# Editing a nanobody against an antibiotic biosynthesis monooxygenase family protein

The target is an antibiotic biosynthesis monooxygenase family protein from Actinomycetes.

Target sequence: MITLDGFDGALPLPAQLDALDIDQLGGAVTVVNVFVAPEGKKEEVVAAWTLDAKIMQAQQGYVRAQLYSAPGDSPVLVNVAVWESAAALATAINNIEFRQTLARYPDGTISHPQMVQPVAIPGVCGT

Starting nanobody, numbered sequentially: EVQLVESGGGVVQPGGSLRLSCVASRITFPLLFMAWYRQTPGNQRDWLATINDGGRSYYADSVKGRFTVSRDNAKNTVYLQMNSLRPEDTALYYCRDWLSDYWGQGTLVTVSS

Co-folded model of the target and the binder:
């Protein structure tokens, strides 16, 4: 079973959403979710992610997602997913079918989801 | 449908301790995050603490160092140990599976001399 954890010093995703007035948070949000697969289970994590991604693609407010795999022997996978709003994200993660797919991750899978928004720095990024 | 029942509330003197329990039943999906909230009359529910499936915990600044959340997955139970209680901790305390809209009825904690 997957364990969802915050990065060191950061709130976990549910607390991030609860700590904000998400109805007043403007603009699209991005979830960066860093997975650490159990030893030898990276392919099983990809398979489980594929099931949950198909459900999320059908949710209101879904924009896009990309799964990245760390090269070599690293157990790390990174999902970068864009949602139209924090409210859309909050509704989607409460979807029962999505929640049921979380049981398909191999035991010992850890994920670190973090909601972020672009920082606009002129001449550099996000403009 | 998941059912959450809070218990362990009561009257305690300032500086005292209390342990709340939240028992989950009718579980059809993993309870990956369990959280404690509290509410005073006329106010929104305030987040206090969250615990993930692996036992890692997170706290609001207002209770950090005084409250400890824990869980027993074999009993489907989440606990809130409250120490060094203050009159401002008087509230109705709720548990929640963060990934659902379900809230229990709460358990009342009163801190007074």
């Amino acid at each position: 079973m997957i364990t969802l954890d915050g990065f060191d010093g950061a709130l976990p995703l549910p607390a991030q959403l609860d700590a904000l007035d998400i109805d007043q948070l403007g603009g699209a949000v991005t979830v960066v979710n860093v997975f650490v697969a159990p030893e030898g289970k990276k392919e099983e994590v990809v398979a489980a992610w594929t099931l949950d991604a198909k459900i999320m693609q059908a949710q209101q407010g879904y924009v896009r997602a990309q799964l990245y795999s760390a090269p070599g022997d690293s157990p790390v996978l990174v999902n970068v997913a864009v949602w139209e709003s924090a409210a859309a994200l909050a509704t989607a993660i409460n979807n029962i079918e999505f929640r049921q797919t979380l049981a398909r991750y191999p035991d010992g899978t850890i994920s670190h989801p973090q909601m972020v928004q672009p920082v606009a720095i002129p001449g550099v990024c996000g403009t | 449908e998941v059912q959450l029942v809070e218990s362990g509330g009561g009257v305690v003197q300032p500086g005292g301790s209390l342990r709340l329990s939240c028992v989950a039943s009718r579980i059809t999906f993993p309870l990956l995050f369990m959280a404690w909230y509290r509410q005073t009359p006329g106010n929104q529910r305030d987040w206090l603490a969250t615990i993930n499936d692996g036992g890692r915990s997170y706290y609001a600044d207002s209770v950090k160092g005084r409250f400890t959340v824990s869980r027993d997955n074999a009993k489907n139970t989440v606990y809130l140990q409250m120490n060094s209680l203050r009159p401002e901790d008087t509230a109705l305390y709720y548990c929640r599976d963060w990934l659902s809209d379900y809230w229990g009825q709460g358990t009342l904690v009163t801190v007074s001399s």

All structures and changes in binding are computational predictions, unconfirmed by measurement.

## F29Q/S100Y

The F29Q/S100Y variant is predicted to underperform the starting design. In CDR1, Phe29 rests against target Ile96 and Arg99; in CDR3, the Ser100 backbone hydrogen-bonds to target Asn94. The variant cannot be placed reliably, so lost aromatic packing and added bulk remain equally possible causes.

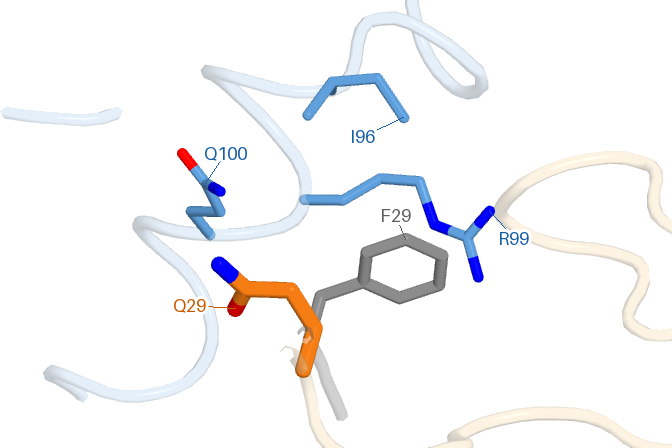
F29Q laid onto the earlier pose near target Ile96, Arg99 and Gln100, with the old side chain gray, the new orange and target residues blue. Only one of the repeated predictions is pictured each time, with dashes for its possible hydrogen bonds; the discussion ignores those that don't recur across predictions.

## P30E/R56K

Due to P30E/R56K, the predicted interaction is undermined. Pro30 touches target Met1 and Ala103, while CDR2's Arg56 forms a salt bridge with target Asp5 and a hydrogen bond to the Gly6 backbone. Lysine keeps the charge but offers fewer hydrogen-bonding directions, though the uncertain pose leaves neither edit clearly responsible.

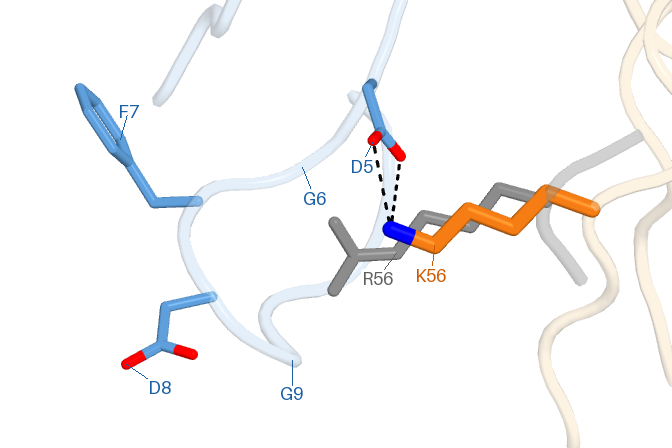
R56K near target Asp5, Gly6 and Asp8.

## P30D

Once P30D is introduced, the nanobody becomes a weaker predicted binder. No dependable pose emerges. A charge may sit poorly beside nonpolar target Met1 and Ala103, at least in this sequence background.

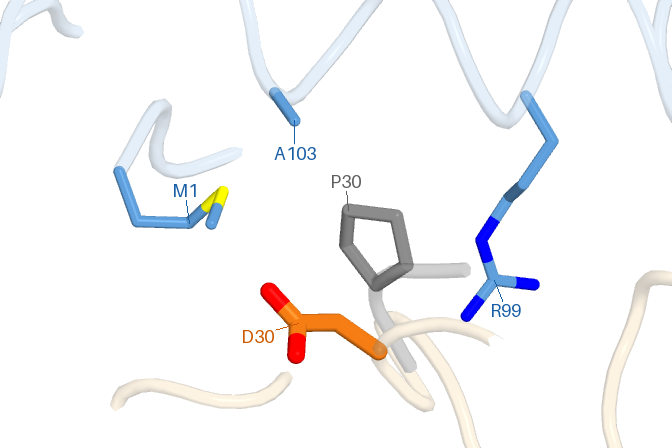
P30D near target Met1, Arg99 and Ala103.

## N52D/D53I

Of the working design and the N52D/D53I variant, the better predicted binder is the working design. In CDR2, Asn52 hydrogen-bonds to the target Leu4 backbone, and Asp53 only grazes target Met1 and Thr3. The new placement is unresolved, but Asp52 might be repelled by nearby target Asp5.

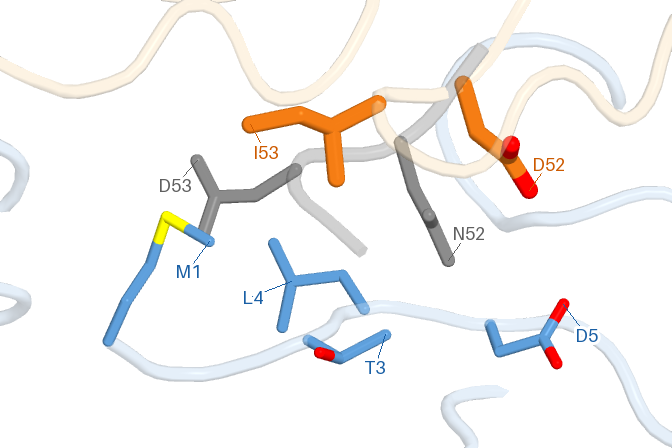
N52D/D53I near target Met1, Thr3, Leu4 and Asp5.

## F33R

Per the model, binding after F33R moves sharply downward. CDR1's Phe33 covers a nonpolar patch of target Leu4, Pro12 and Pro14. Burying a charge there is probably costly, and the variant finds no convincing position.

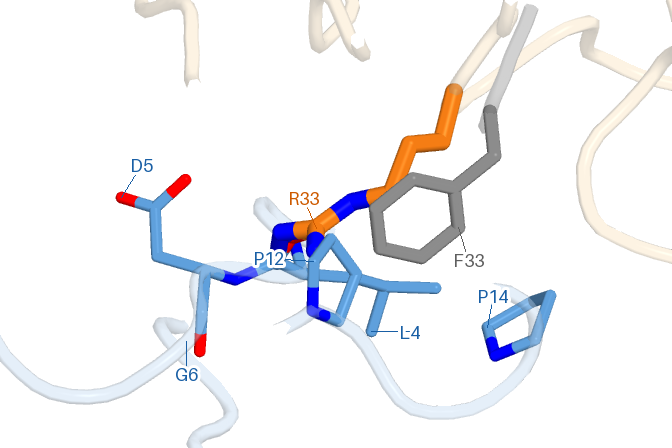
F33R near target Leu4, Pro12 and Pro14.

## F29Y/L99F

F29Y/L99F is predicted to outperform the working design. Tyr29 preserves the packing against target Ile96 and Arg99 and adds a hydrogen bond to that arginine. In CDR3, Phe99 keeps leucine's packing and backbone hydrogen bond with target Arg99, trading contact with Ile93 for Leu102. Either edit could supply the gain, and both are carried forward.

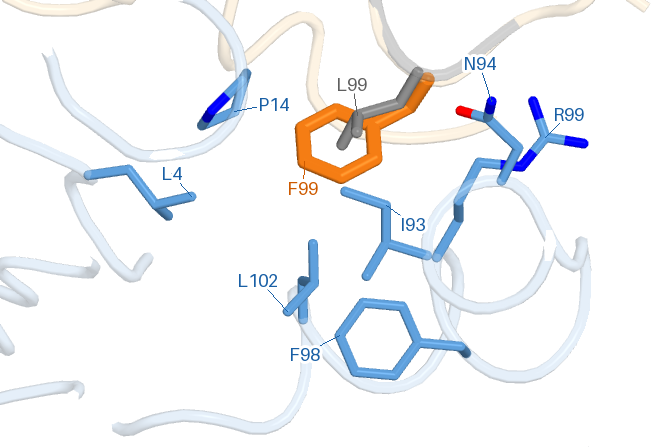
L99F among target Ile93, Arg99 and Leu102.

## N52D/R56Y

Due to N52D/R56Y, the modelled interaction is weakened. Asn52 bonds to the target Leu4 backbone and Arg56 pairs with target Asp5, whereas the variant has no trustworthy pose. Adding an acid and removing a base plausibly makes CDR2 too negative for this surface.

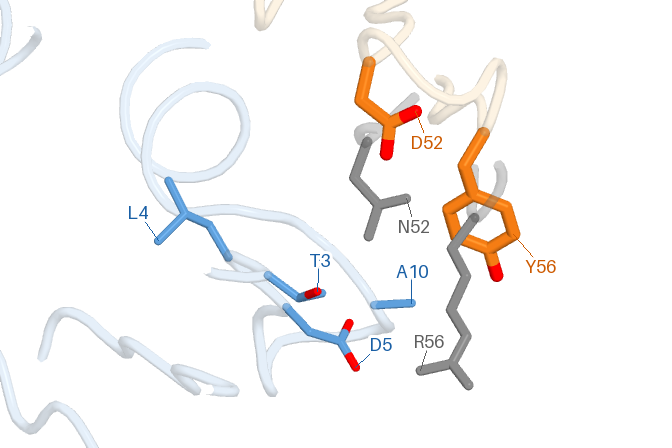
N52D/R56Y near target Leu4, Asp5 and Ala10.

## S100G

Once S100G is introduced, the nanobody is predicted to bind much more tightly. Ser100 by now only brushes target Asn94 and Arg99, while Gly100 makes a backbone hydrogen bond to Arg99. Binder Arg96 and the Trp98 backbone gain hydrogen bonds to target Asn94, and Phe99 reaches target Leu4. Glycine's flexibility seems to let CDR3 settle closer, and the edit is retained.

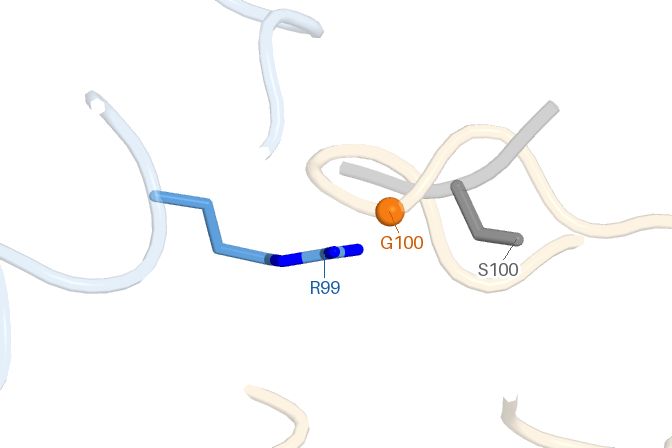
S100G beside target Arg99.

## Y29L/F99V

Between the working design and Y29L/F99V, the predictions strongly favor the working design. Tyr29 hydrogen-bonds to target Arg99, and Phe99 now fills a site lined by target Leu4, Pro14, Ile93, Arg99 and Leu102. Leucine cannot make that side-chain bond and valine may underfill the site, but the variant's pose is too uncertain to confirm either explanation.

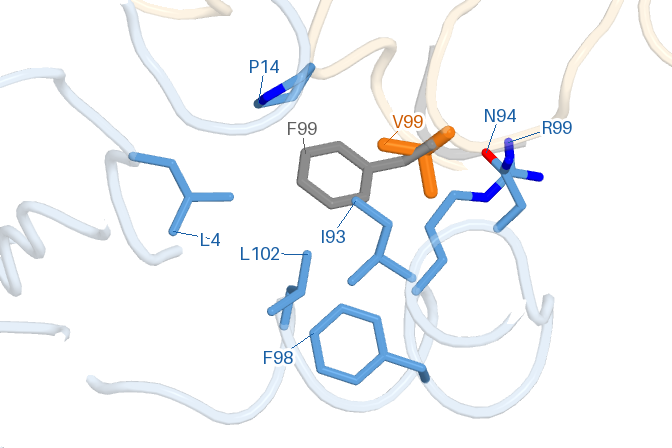
F99V among target Leu4, Pro14, Ile93, Arg99 and Leu102.

## D101E

Per the model, binding after D101E falls steeply. CDR3's Asp101 lies against target Asn94, which the longer glutamate scarcely reaches. Framework Trp47 loses target Asp18 and Ala19, and Tyr58 loses target Leu11, although binder Asp97 gains a salt bridge to target Arg99. The extra methylene may disturb the overall seating.

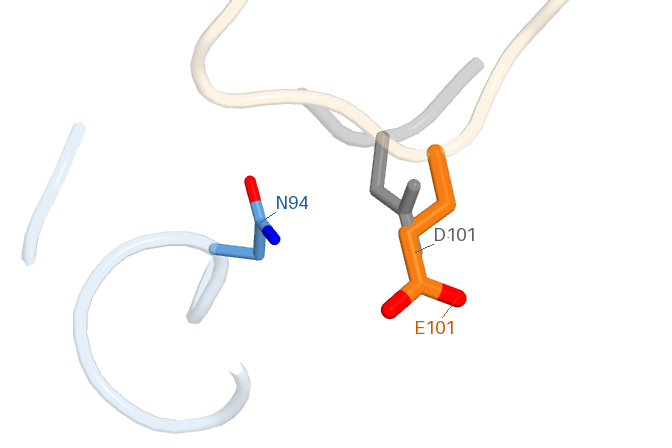
D101E beside target Asn94.

## W98H

W98H is predicted to underperform the working design by a wide margin. CDR3's Trp98 contacts target Pro14, Leu17, Asp18 and Ile93, with hydrogen bonds to Asp18 and, through its backbone, Asn94. Histidine keeps Pro14 and the Asp18 bond and touches Ala15, but loses the rest; framework Tyr37 and Trp47 also lose packing. The large indole appears to matter beyond its hydrogen bond.

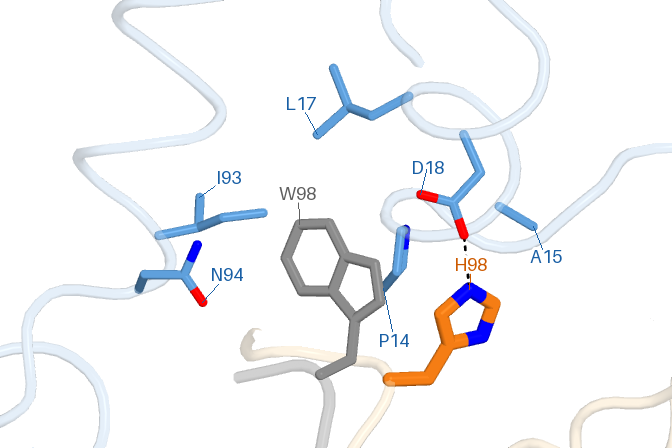
W98H among target Pro14, Leu17, Asp18 and Ile93.

## Y29L/R56I

Due to Y29L/R56I, the computed interaction is undermined. Leu29 touches target Arg99 and Gln100 but lacks tyrosine's hydrogen bond. Ile56 makes no lasting contact, giving up the salt bridge to target Asp5, and Tyr58 loses its hydrogen bond there. Either site could account for the decline.

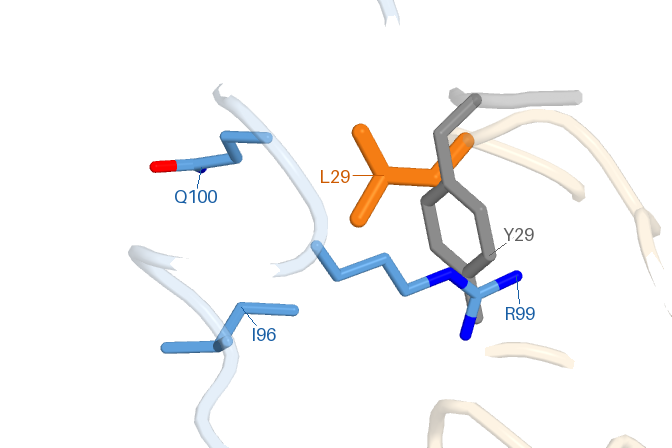
Y29L near target Ile96, Arg99 and Gln100.

## Y102P

Once Y102P is introduced, the nanobody becomes a far weaker predicted binder. CDR3's Tyr102 only skims target Arg99, so losing that contact explains little. Proline may instead distort the loop's base: binder Arg96 loses its bond to target Asn94, and Trp47 leaves target Asp18 and Ala19.

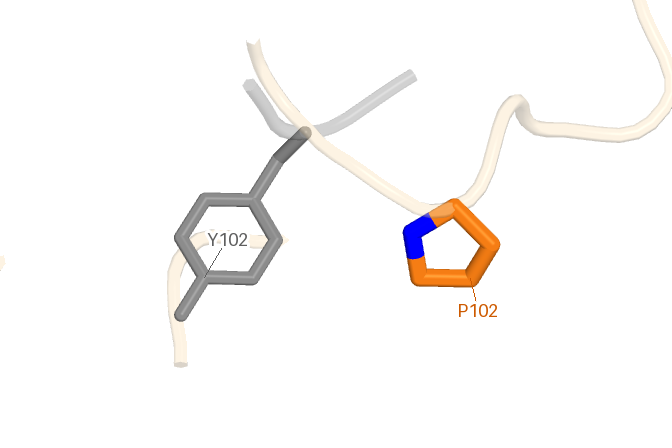
Y102P, with the old binder laid onto the new pose and no target residue close enough to draw.

## P30D/D53I

Of the working design and the P30D/D53I variant, the better predicted binder is the variant. Asp30 touches target Met1 as proline did, and Ile53 turns a glancing contact with Met1 into nonpolar packing, while Leu32 loses Met1 and Tyr58 its bond to target Asp5. Isoleucine suits methionine, but neither edit is isolated here. Both are kept, although each appeared earlier in a weaker variant, suggesting that background matters.

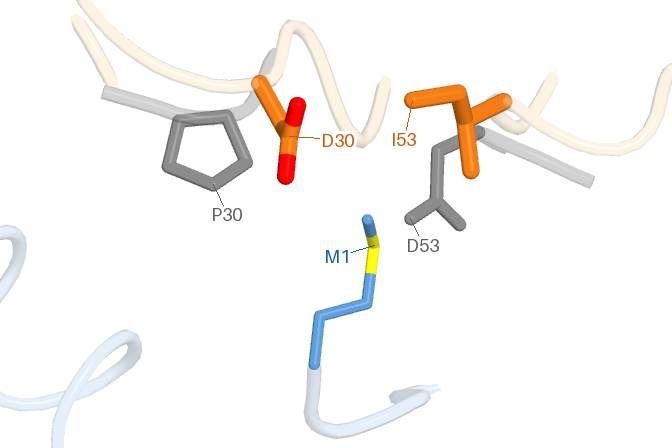
P30D/D53I beside target Met1.

## N52G/F99W

Per the model, binding after N52G/F99W moves downward. Glycine forfeits the hydrogen bond that Asn52 now makes to target Asp5. Trp99 keeps most of phenylalanine's contacts and bonds to the target Ile93 backbone, but loses Leu4, and binder Arg96 releases target Asn94. The cost cannot be assigned to one edit.

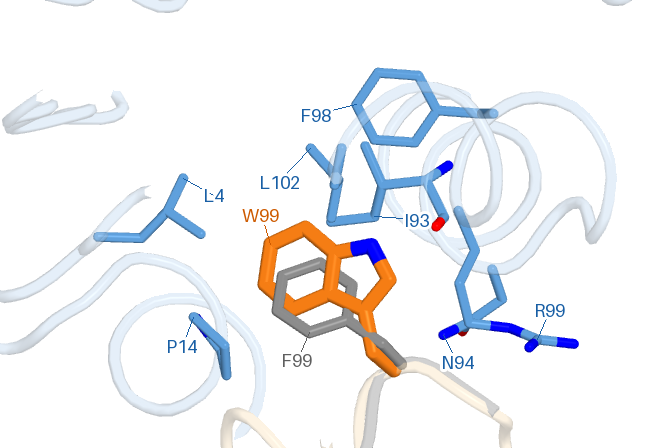
F99W among target Leu4, Ile93, Asn94 and Leu102.

## Y58W/W98H

Y58W/W98H is predicted to fall short of the working design. In CDR2, Trp58 keeps tyrosine's contact with target Pro12, loses Leu11 and hydrogen-bonds to the Ala10 backbone. His98 again gives up target Leu17, Ile93 and Asn94, and the pose shifts. Given its effect alone, W98H is the likelier cause.

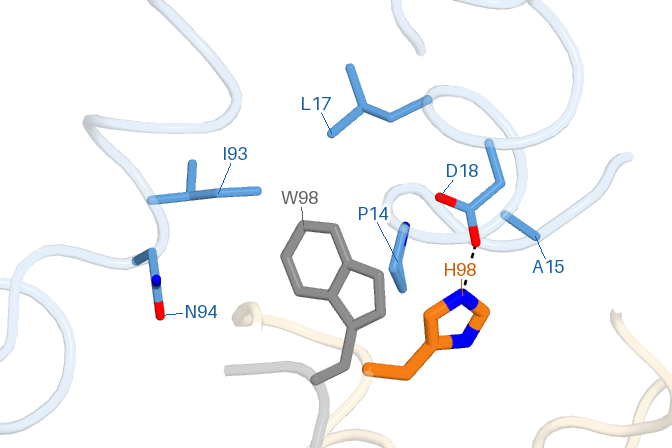
W98H near target Pro14, Leu17, Asp18 and Ile93.

## Y58L/F99Y

Due to Y58L/F99Y, the predicted interaction is badly undermined. Tyr58 lies over target Leu11 and Pro12, and Phe99 occupies a largely nonpolar site. Removing one ring or burying a hydroxyl on the other could be responsible; no reliable pose is available to distinguish them.

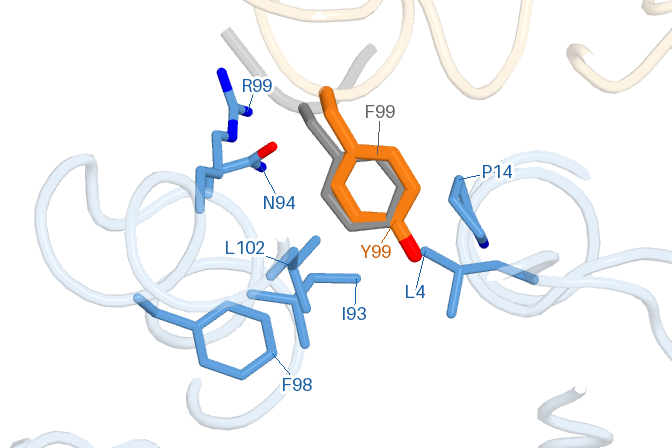
F99Y among target Leu4, Pro14, Phe98 and Leu102.

## Y58W

Once Y58W is introduced alone, the nanobody becomes a tighter predicted binder. Trp58 keeps target Leu11 and Pro12 and extends to Asp5, while Trp47 gains contact with Leu11. The broader ring probably covers this loop more fully, a benefit apparently masked earlier by W98H. The edit joins the working design.

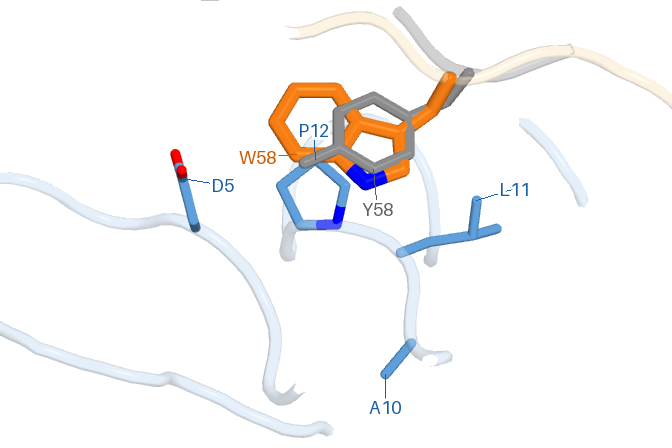
Y58W against target Asp5, Leu11 and Pro12.

## R56Y

Of the working design and the R56Y variant, the working design is by far the better predicted binder. Tyr56 loses the salt bridge to target Asp5 and finds no stable partner. A new hydrogen bond from Trp58 to the target Ala10 backbone does not compensate, suggesting that the charge pair matters.

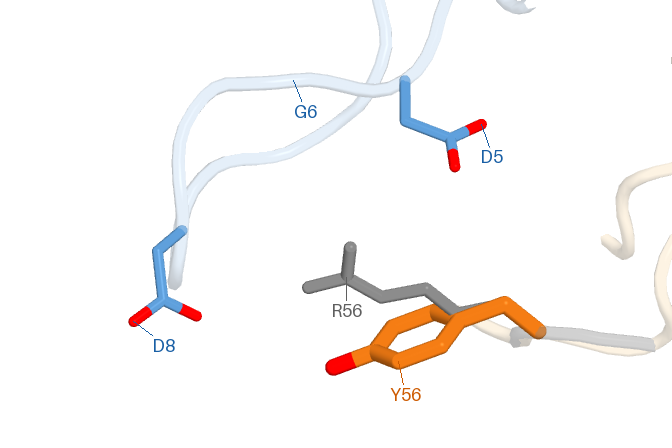
R56Y near target Asp5, Gly6 and Asp8.

## The resulting design

The best design carries F29Y/P30D/D53I/Y58W/L99F/S100G. It is predicted to bind far better than the start, with a confidently modelled interface.

Final sequence: EVQLVESGGGVVQPGGSLRLSCVASRITYDLLFMAWYRQTPGNQRDWLATINIGGRSWYADSVKGRFTVSRDNAKNTVYLQMNSLRPEDTALYYCRDWFGDYWGQGTLVTVSS

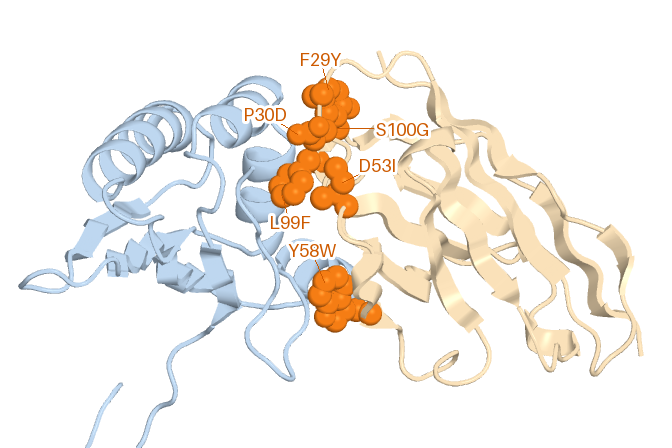
The final complex, with the target pale blue, the binder pale orange and side chains that differ from the start as orange spheres.

## What the target wants

The predictions favor large aromatic side chains on the target's nonpolar patches: binder Phe33 over Leu4, Pro12 and Pro14; Trp58 over Leu11 and Pro12; Trp98 against Pro14, Leu17 and Ile93; and Phe99 between Leu4, Pro14, Arg99 and Leu102. At the edges, binder Tyr29 meets target Arg99 and Ile53 meets target Met1, though neither was introduced alone.

The target's acids call for complementary partners. Asp5 takes binder Arg56 and neutral Asn52, while Asp18 takes binder Arg96, Tyr37 and Trp98, with Trp47 alongside. Binder Gly100 and Asp101 appear to seat CDR3 against target Asn94.

The predictions disfavor a charge at binder position 33, a smaller ring at 98, a longer acid at 101, proline at 102 and loss of arginine at 56. Aspartate at 52 and valine, tyrosine or tryptophan at 99 also fare poorly, but that evidence comes only from paired edits.